# Substitutions in a minibinder for mitochondrial elongation factor Ts

The target is mitochondrial elongation factor Ts from Hemiselmis.

Target sequence: MHTGMGEGLGKVGVLVGLESETKDTDGLAQLGYSLAMHVAAAKPLYCNVADIPQEDEDREKNVFVQQAQESGKSKEIAEKMTAGRIKKWHEDVVLHEQVYLIGGDGKAKVAKVLEEASASLGSKVTLTGFARIKCGETNDEPKKED

Starting binder: GIIIEREEEEIIDEDGNIIIIVTTRIRKEDSPNRQVLLQSIYLYEPRKPMEKIERRFIRRILRRLQ

Predicted complex (target, then binder):
């Protein structure tokens, strides 16, 4: 398998920030590690929906509106299509809205995982921010594993 | 005061890549249970950019805790 798998991980750095009053400091660190792995794989752009700059949201909405208009649908249907596509876009790029990729049931969003972790760690756990960078060697070479 | 504890661990994955795991715990002495944890995972190559990002997060956290 040559796509996406592994070729980005050697050049990727991630950081997540968690805040909690839990005394289970090892459990908090394990959660942080798992969330960092999720960020590496899921490539979120924003932490929360509220963090999306208006210009970014407008740009995406305009693309969806144009696509809907080109489909020939009525204005009402096009608006519903656009709303649905915006929601799916949020689930793709907003960390708290993403389906959690690490050790979950494949359905829980990161926000839900944090709620469950808060219960199991005995204190509220807040994910306060993240960073993801892809650096080091570039992907200017063809696939390395194909 | 504020206490910052940074631990770094290197591990080697199945493919021979060096993975660096950094755990940074930040807390106030007068609120010892409340902590901010930064968890970083990176392959060795992005160490300097990641350390720069870590410092930015720490500075922001310190301003918030003041």
């Amino acid at each position: 398998m040559h796509t996406g798998m592994g070729e980005g991980l050697g050049k990727v750095g991630v950081l997540v920030g968690l805040e909690s009053e839990t005394k289970d400091t090892d459990g908090l660190a394990q959660l942080g590690y798992s969330l960092a792995m999720h960020v590496a794989a899921a490539k979120p752009l924003y932490c929360n929906v509220a963090d999306i700059p208006q210009e970014d949201e407008d740009r995406e909405k305009n693309v969806f509106v144009q696509q809907a208009q080109e489909s020939g649908k009525s204005k009402e249907i096009a608006e519903k299509m656009t709303a649905g596509r915006i929601k799916k876009w949020h689930e793709d790029v907003v960390l708290h809205e993403q389906v959690y990729l690490i050790g979950g049931d494949g359905k829980a969003k990161v926000a839900k995982v944090l709620e469950e972790a808060s219960a199991s760690l005995g204190s509220k756990v807040t994910l306060t921010g993240f960073a993801r960078i892809k650096c080091g060697e570039t992907n200017d070479e063809p696939k390395k594993e194909d | 005061g504020i206490i910052i504890e940074r631990e770094e661990e290197e591990i080697i994955d199945e493919d021979g890549n060096i993975i660096i795991i950094v755990t940074t715990r930040i807390r106030k002495e007068d609120s010892p249970n409340r902590q901010v944890l930064l968890q970083s995972i990176y392959l060795y190559e992005p160490r300097k950019p990641m350390e720069k990002i870590e410092r930015r997060f720490i500075r922001r956290i310190l301003r918030r805790l003041q």

All structures and outcomes here are a model's predictions, plausible but not checked by measurement.

## Round 1: S to F at position 40

Problem: The binder's S40, in its third strand, grazes the target's V14 and L15. Does substituting F do anything to predicted binding?

Solution: Yes, it weakens it. F40 only brushes the target's L15, V16 and G17, and the binder shifts. Binder R25, R34 and Q35 lose polar links to target T25, E19 and S20, respectively. The ring probably cannot fit without displacing the strand. The starting design remains the current lead.

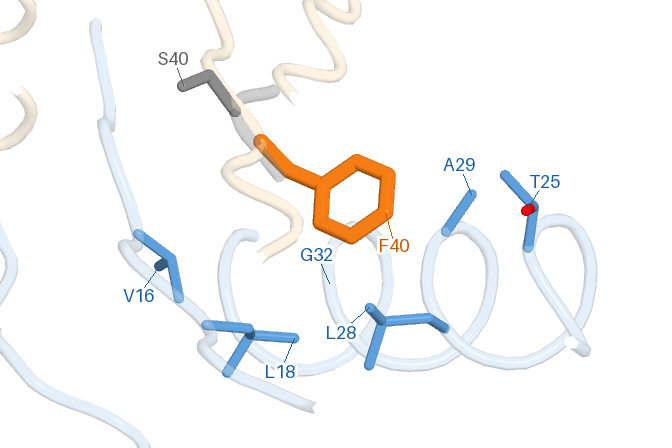
S to F at position 40 near target V16, L18 and L28, with the old binder overlaid on the new pose (old side chain gray, new orange, target blue). Each close-up shows one of several predicted models, with close polar atoms joined by dashes; the discussion ignores those that don't recur across predictions.

## Round 2: L to I at position 37

Problem: Binder L37, also in the third strand, forms a backbone hydrogen bond with target L18 and nestles against L18, L28 and A29. How should the I variant rank against the current lead in predicted binding?

Solution: Below it, so L stays. I37 keeps the backbone bond and the contacts with target L28 and A29, but not the packing against L18. Branching next to the backbone may suit this hydrophobic site poorly.

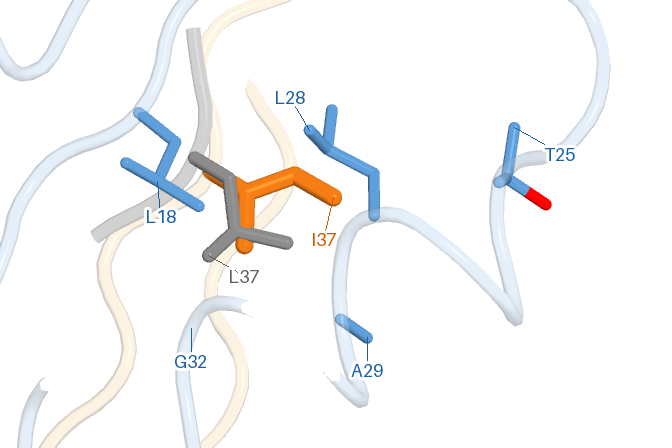
L to I at position 37, with target L18, L28 and A29.

## Round 3: E to D at position 45

Problem: Binder E45, in the loop after the third strand, lightly touches target G10 and K11. State how substituting D alters the modelled interaction.

Solution: The interaction is diminished, and E is retained. D45 has no lasting contact with the target. It carries the same charge but is one carbon shorter, which probably puts the target's K11 out of reach.

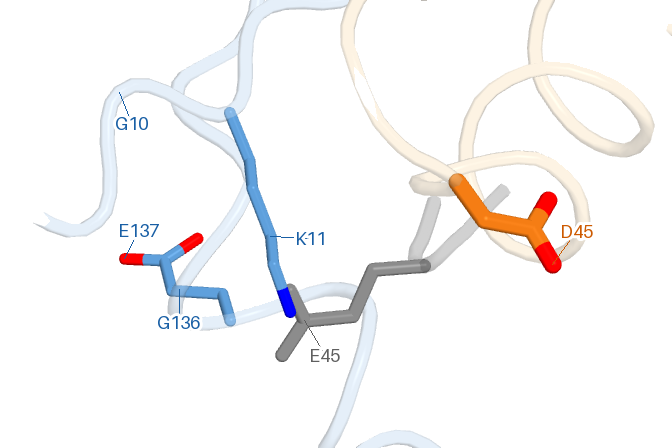
E to D at position 45, with target G10 and K11.

## Round 4: L to M at position 37

Problem: Binder L37 pairs its backbone with target L18 and rests against L18, L28 and A29. Rate M here as positive, negative or null for predicted affinity.

Solution: Null, most likely, so L stays. M37 keeps the same contacts as I did. Binder Q39 gains a hydrogen bond to the backbone of target A29, while binder R25 and Q35 lose theirs to target T25 and T22. Since M also gives up packing against L18, that loss alone cannot explain the result with I. A flexible, unbranched chain may simply fit more easily.

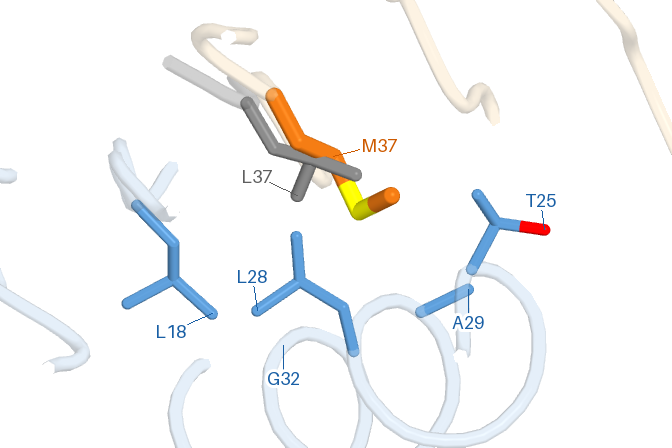
L to M at position 37, with target L18, L28 and A29.

## Round 5: L to P at position 43

Problem: Binder L43, at the end of the third strand, skims target L9 through V12. Is P a help, a hindrance or neither for predicted binding?

Solution: A large help, and P43 enters the current lead. It lightly touches target L9, G10, V12, G13 and C135. Binder Q35 loses its hydrogen bond to target T22, and binder P49 its packing against target I133. These contacts do not explain the gain. Proline restricts the backbone and may steady the passage from strand to loop.

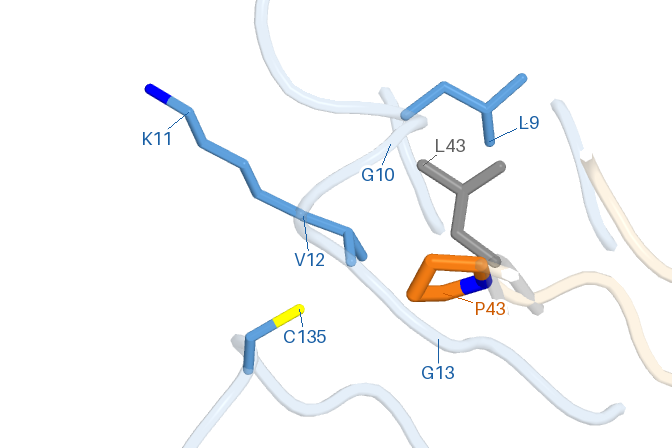
L to P at position 43, with target L9 through G13 and C135.

## Round 6: L to Y at position 37

Problem: Binder L37 lies against target L18, L28 and A29. Does substituting Y change predicted binding at all?

Solution: Yes, it weakens it greatly, so L stays. Y37 keeps the backbone bond to target L18 but now leans on T25 and L28, and binder R25 loses its hydrogen bond to target T25. The rigid, polar-tipped ring is probably too large for a site that accepts L and M.

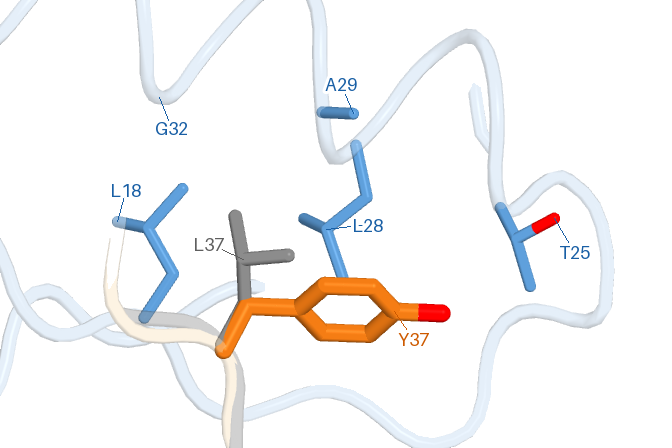
L to Y at position 37, with target L18, T25, L28 and A29.

## Round 7: R to N at position 34

Problem: Binder R34, in the loop before the third strand, forms a salt bridge with target E19 and packs against E21. Where should the N variant rank in predicted binding?

Solution: About level with the current lead, which keeps R. N34 still contacts target E21 but has no charge for the bridge. That bridge seems dispensable, perhaps because water competes for exposed charges.

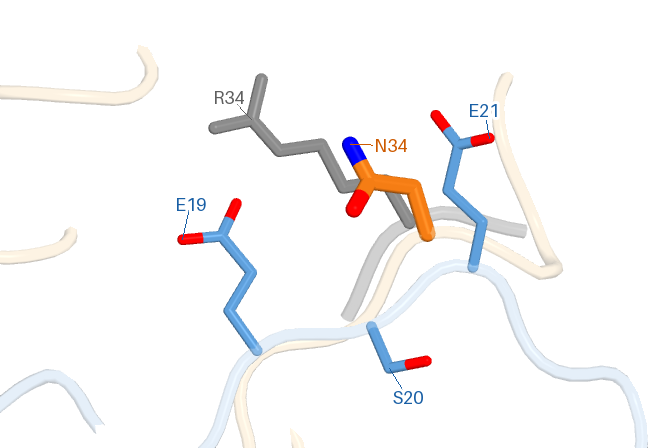
R to N at position 34, with target E19, S20 and E21.

## Round 8: V to K at position 36

Problem: Binder V36, in the third strand, sits against target E19. State how substituting K alters the modelled interaction.

Solution: The interaction is sharply diminished, and V is retained. The variant cannot be placed on the target with confidence, so its contacts are unknown. A positive charge beside target E19 looks attractive, but V favors strands more than K does and may help hold this segment in shape.

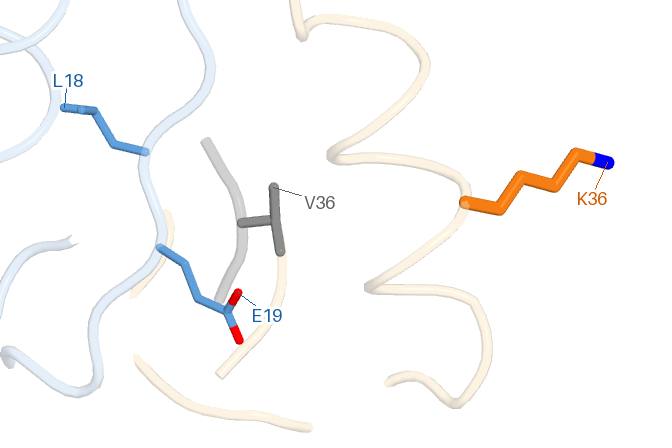
V to K at position 36, with the variant overlaid on the earlier pose beside target L18 and E19.

## Round 9: S to R at position 31

Problem: Binder S31 lies in a loop and makes no sustained contact with the target. Is R positive, negative or null for predicted affinity?

Solution: Positive, most likely, and R31 joins the current lead. It makes no sustained contact either, although the distant binder E45 now packs against target C135. The contacts leave the gain unexplained; an effect on the loop's shape or the binder's charge is possible.

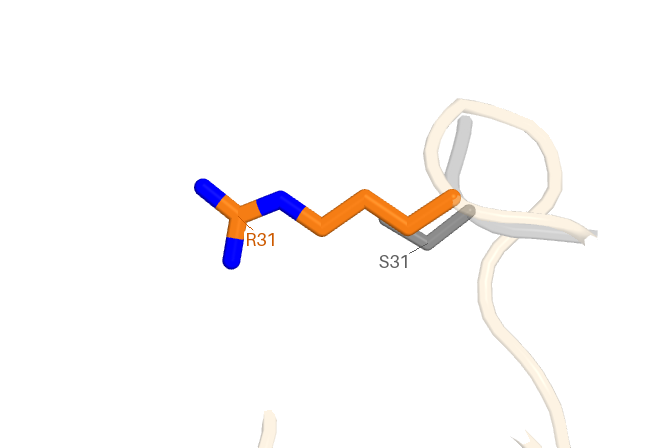
S to R at position 31, with no target residue close enough to draw.

## Round 10: S to T at position 40

Problem: Binder S40 makes only glancing contact with target V14 and L15. What is your verdict on T for predicted binding: help, hindrance or neither?

Solution: A hindrance, so S stays. T40 grazes the same residues. Binder P43 and M50 gain contacts with target G13 and L15, while binder L37 and I53 lose theirs with target L18 and A131. Taken with F, this suggests a cramped spot where even an extra methyl group disturbs the packing.

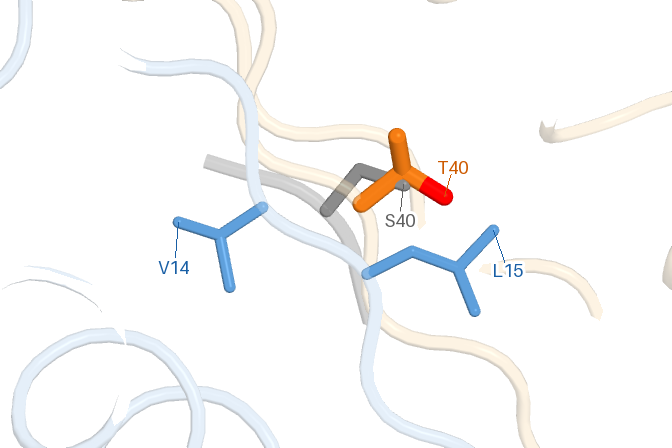
S to T at position 40, with target V14 and L15.

## Round 11: P to L at position 46

Problem: Binder P46, in the loop leading to the helix, just reaches target I133. Does substituting L affect predicted binding?

Solution: Yes, it strengthens it, and the current lead takes L46. The new side chain settles against target V12, I133 and C135, although binder L37 loses its packing against target L18. The longer hydrophobic chain probably covers a nonpolar patch that proline leaves open.

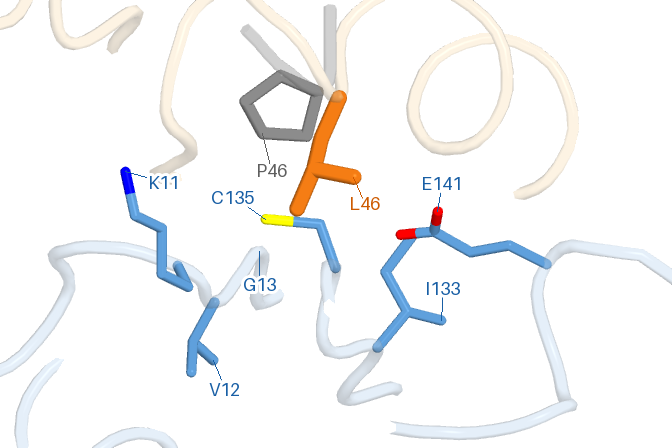
P to L at position 46, with target V12, I133 and C135.

## Round 12: K to H at position 52

Problem: Binder K52, in the helix, has no persistent target contact. How does the H variant rank against the current lead in predicted binding?

Solution: Roughly level, so K stays. H52 also lacks persistent contact, and binder P43 gains packing against target G10. Position 52 probably contributes little to the interface.

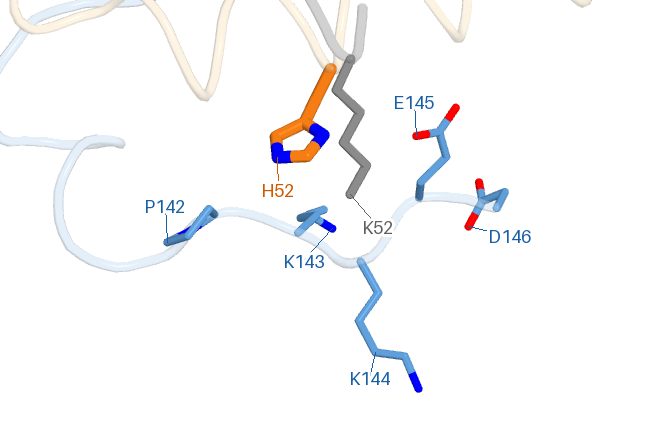
K to H at position 52, with target P142 through D146.

## Round 13: Q to E at position 35

Problem: Binder Q35, in the third strand, forms a backbone hydrogen bond with target S20 and rests against L28. How does substituting E alter the modelled interaction?

Solution: It leaves it essentially unaltered, and Q is retained. E35 loses the contact with target L28 but keeps the backbone bond, which is probably this position's main contribution.

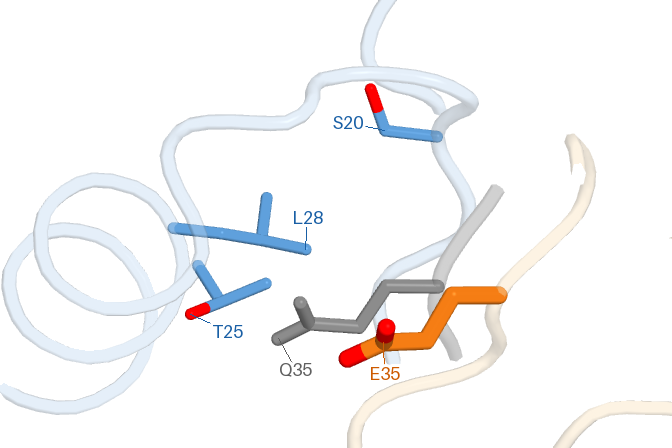
Q to E at position 35, with target S20, T25 and L28.

## Round 14: I to V at position 11

Problem: Binder I11, in the first strand, makes no regular contact with the target. Rate V as positive, negative or null for predicted affinity.

Solution: Null, most likely, so I11 stays. V11 makes no regular contact either. Both residues suit strands, so the fold is probably undisturbed.

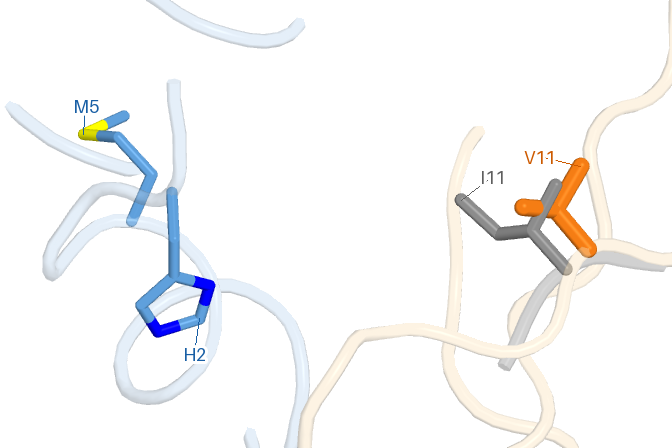
I to V at position 11, with target H2 and M5.

## Round 15: S to A at position 40

Problem: Binder S40 brushes target V14 and L15. Would A help predicted binding, hinder it or do neither?

Solution: Neither, really, and S stays. A40 packs against target L15. With A tolerated and both T and F disfavored, small size appears to matter more than the hydroxyl group.

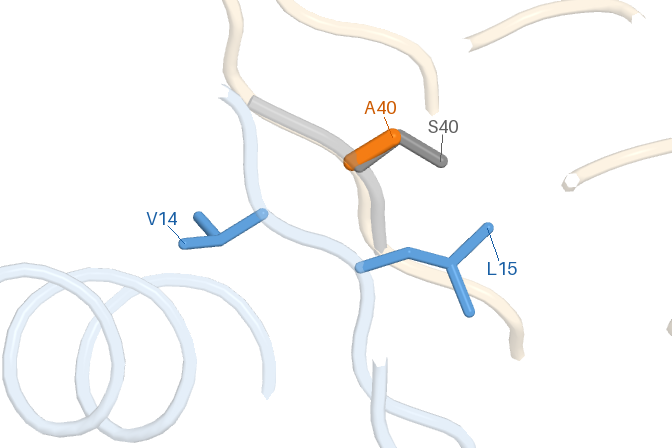
S to A at position 40, with target V14 and L15.

## Round 16: F to V at position 57

Problem: Binder F57, in the helix, covers target L15, G129, F130 and A131. Does substituting V do anything to predicted binding?

Solution: Not really, and F is retained. V57 merely grazes target L15. The contacts do not explain why so much packing can be spared, though the rest of the interface may suffice to hold the helix.

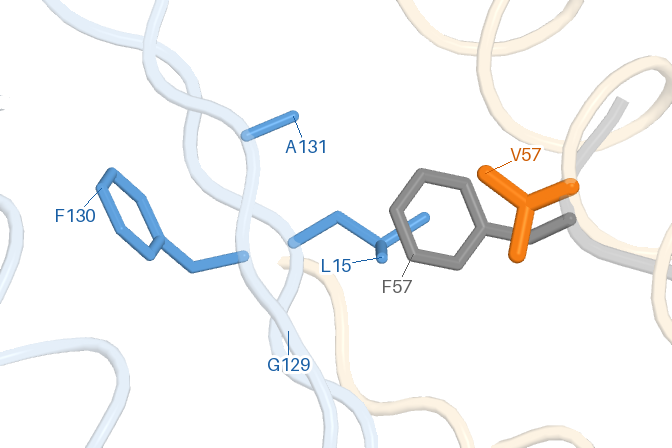
F to V at position 57, with target L15, G129, F130 and A131.

## Round 17: F to W at position 57

Problem: Binder F57 spans target L15 and G129 through A131. How should the W variant be ranked in predicted binding?

Solution: About level with the current lead, so F stays. W57 contacts target L15, G129 and F130 but not A131, and binder L37 regains packing against target L18. This site seems to accept hydrophobic residues of quite different sizes.

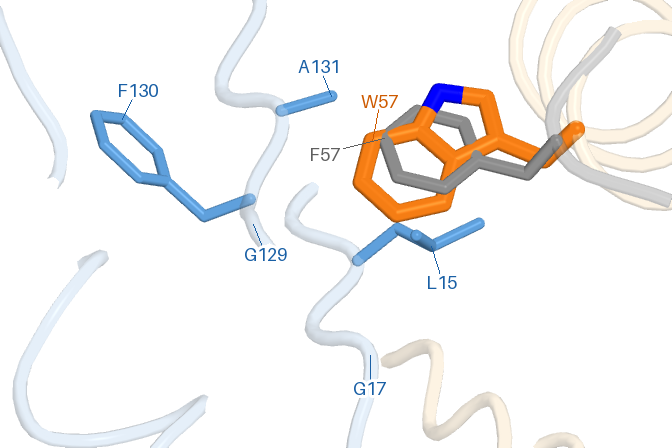
F to W at position 57, with target L15, G129, F130 and A131.

## Round 18: Y to A at position 42

Problem: Binder Y42, in the third strand, lightly touches target V12 and G13. State how substituting A alters the modelled interaction.

Solution: It leaves it much the same, and Y is retained. A42 makes the same light contacts, and binder S40 now packs against target L15. The ring apparently adds little.

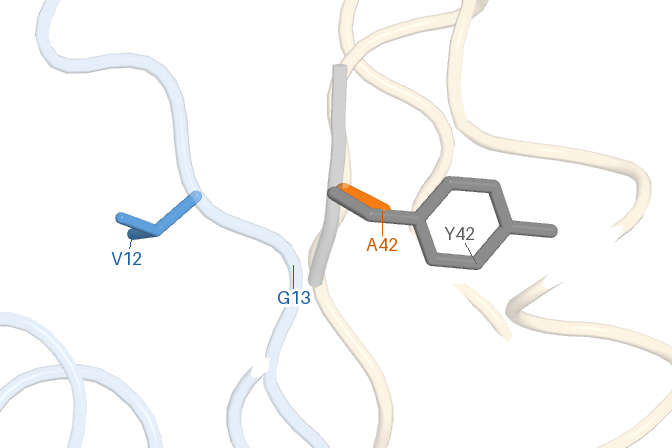
Y to A at position 42, with target V12 and G13.

## The final design and what the target favors

The best design carries three substitutions: L to P at position 43, S to R at position 31 and P to L at position 46. It is predicted to bind far better than the starting design, with a confidently modelled interface.

Final binder: GIIIEREEEEIIDEDGNIIIIVTTRIRKEDRPNRQVLLQSIYPYELRKPMEKIERRFIRRILRRLQ

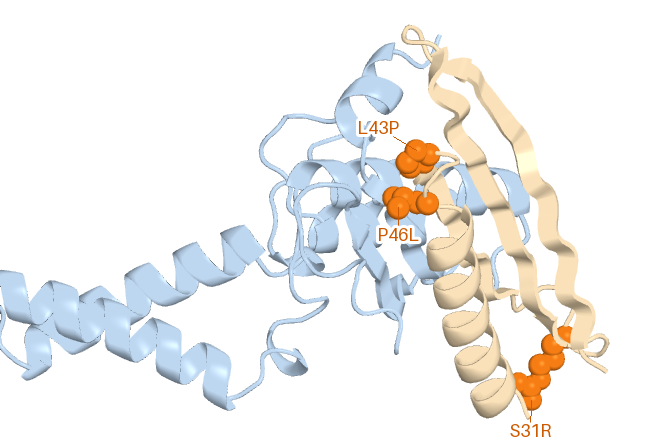
The whole final complex, with the target pale blue, the binder pale orange and the changed side chains as orange spheres.

The predictions favor a binder strand paired with the target's own: binder Q35, L37, Q39 and I41 form backbone hydrogen bonds with target S20, L18, V16 and V14, respectively. Binder I21, Q39 and I41 also meet the target's helix around Y33. From the binder's helix, P49, M50 and I53 cover the area around target I133, and R64 forms a salt bridge with target E19. Among these residues, only Q35 and L37 are varied here, so the needs of the others are untested.

Along the binder's strand, the predictions favor V over K at 36, L or M over I and especially Y at 37, and a small S or A over T or F at 40. They strongly favor P over L at 43. In the following loop they prefer the longer E to D at 45, which ends up in a salt bridge with target K11, and hydrophobic L at 46 against target V12, I133 and C135. R at 31 is also favored, without an evident contact.

Binder positions 11, 34, 35, 42, 52 and 57 tolerate the substitutions tried. The main things to avoid, according to the predictions, are added bulk at 37 and 40 and lysine at 36.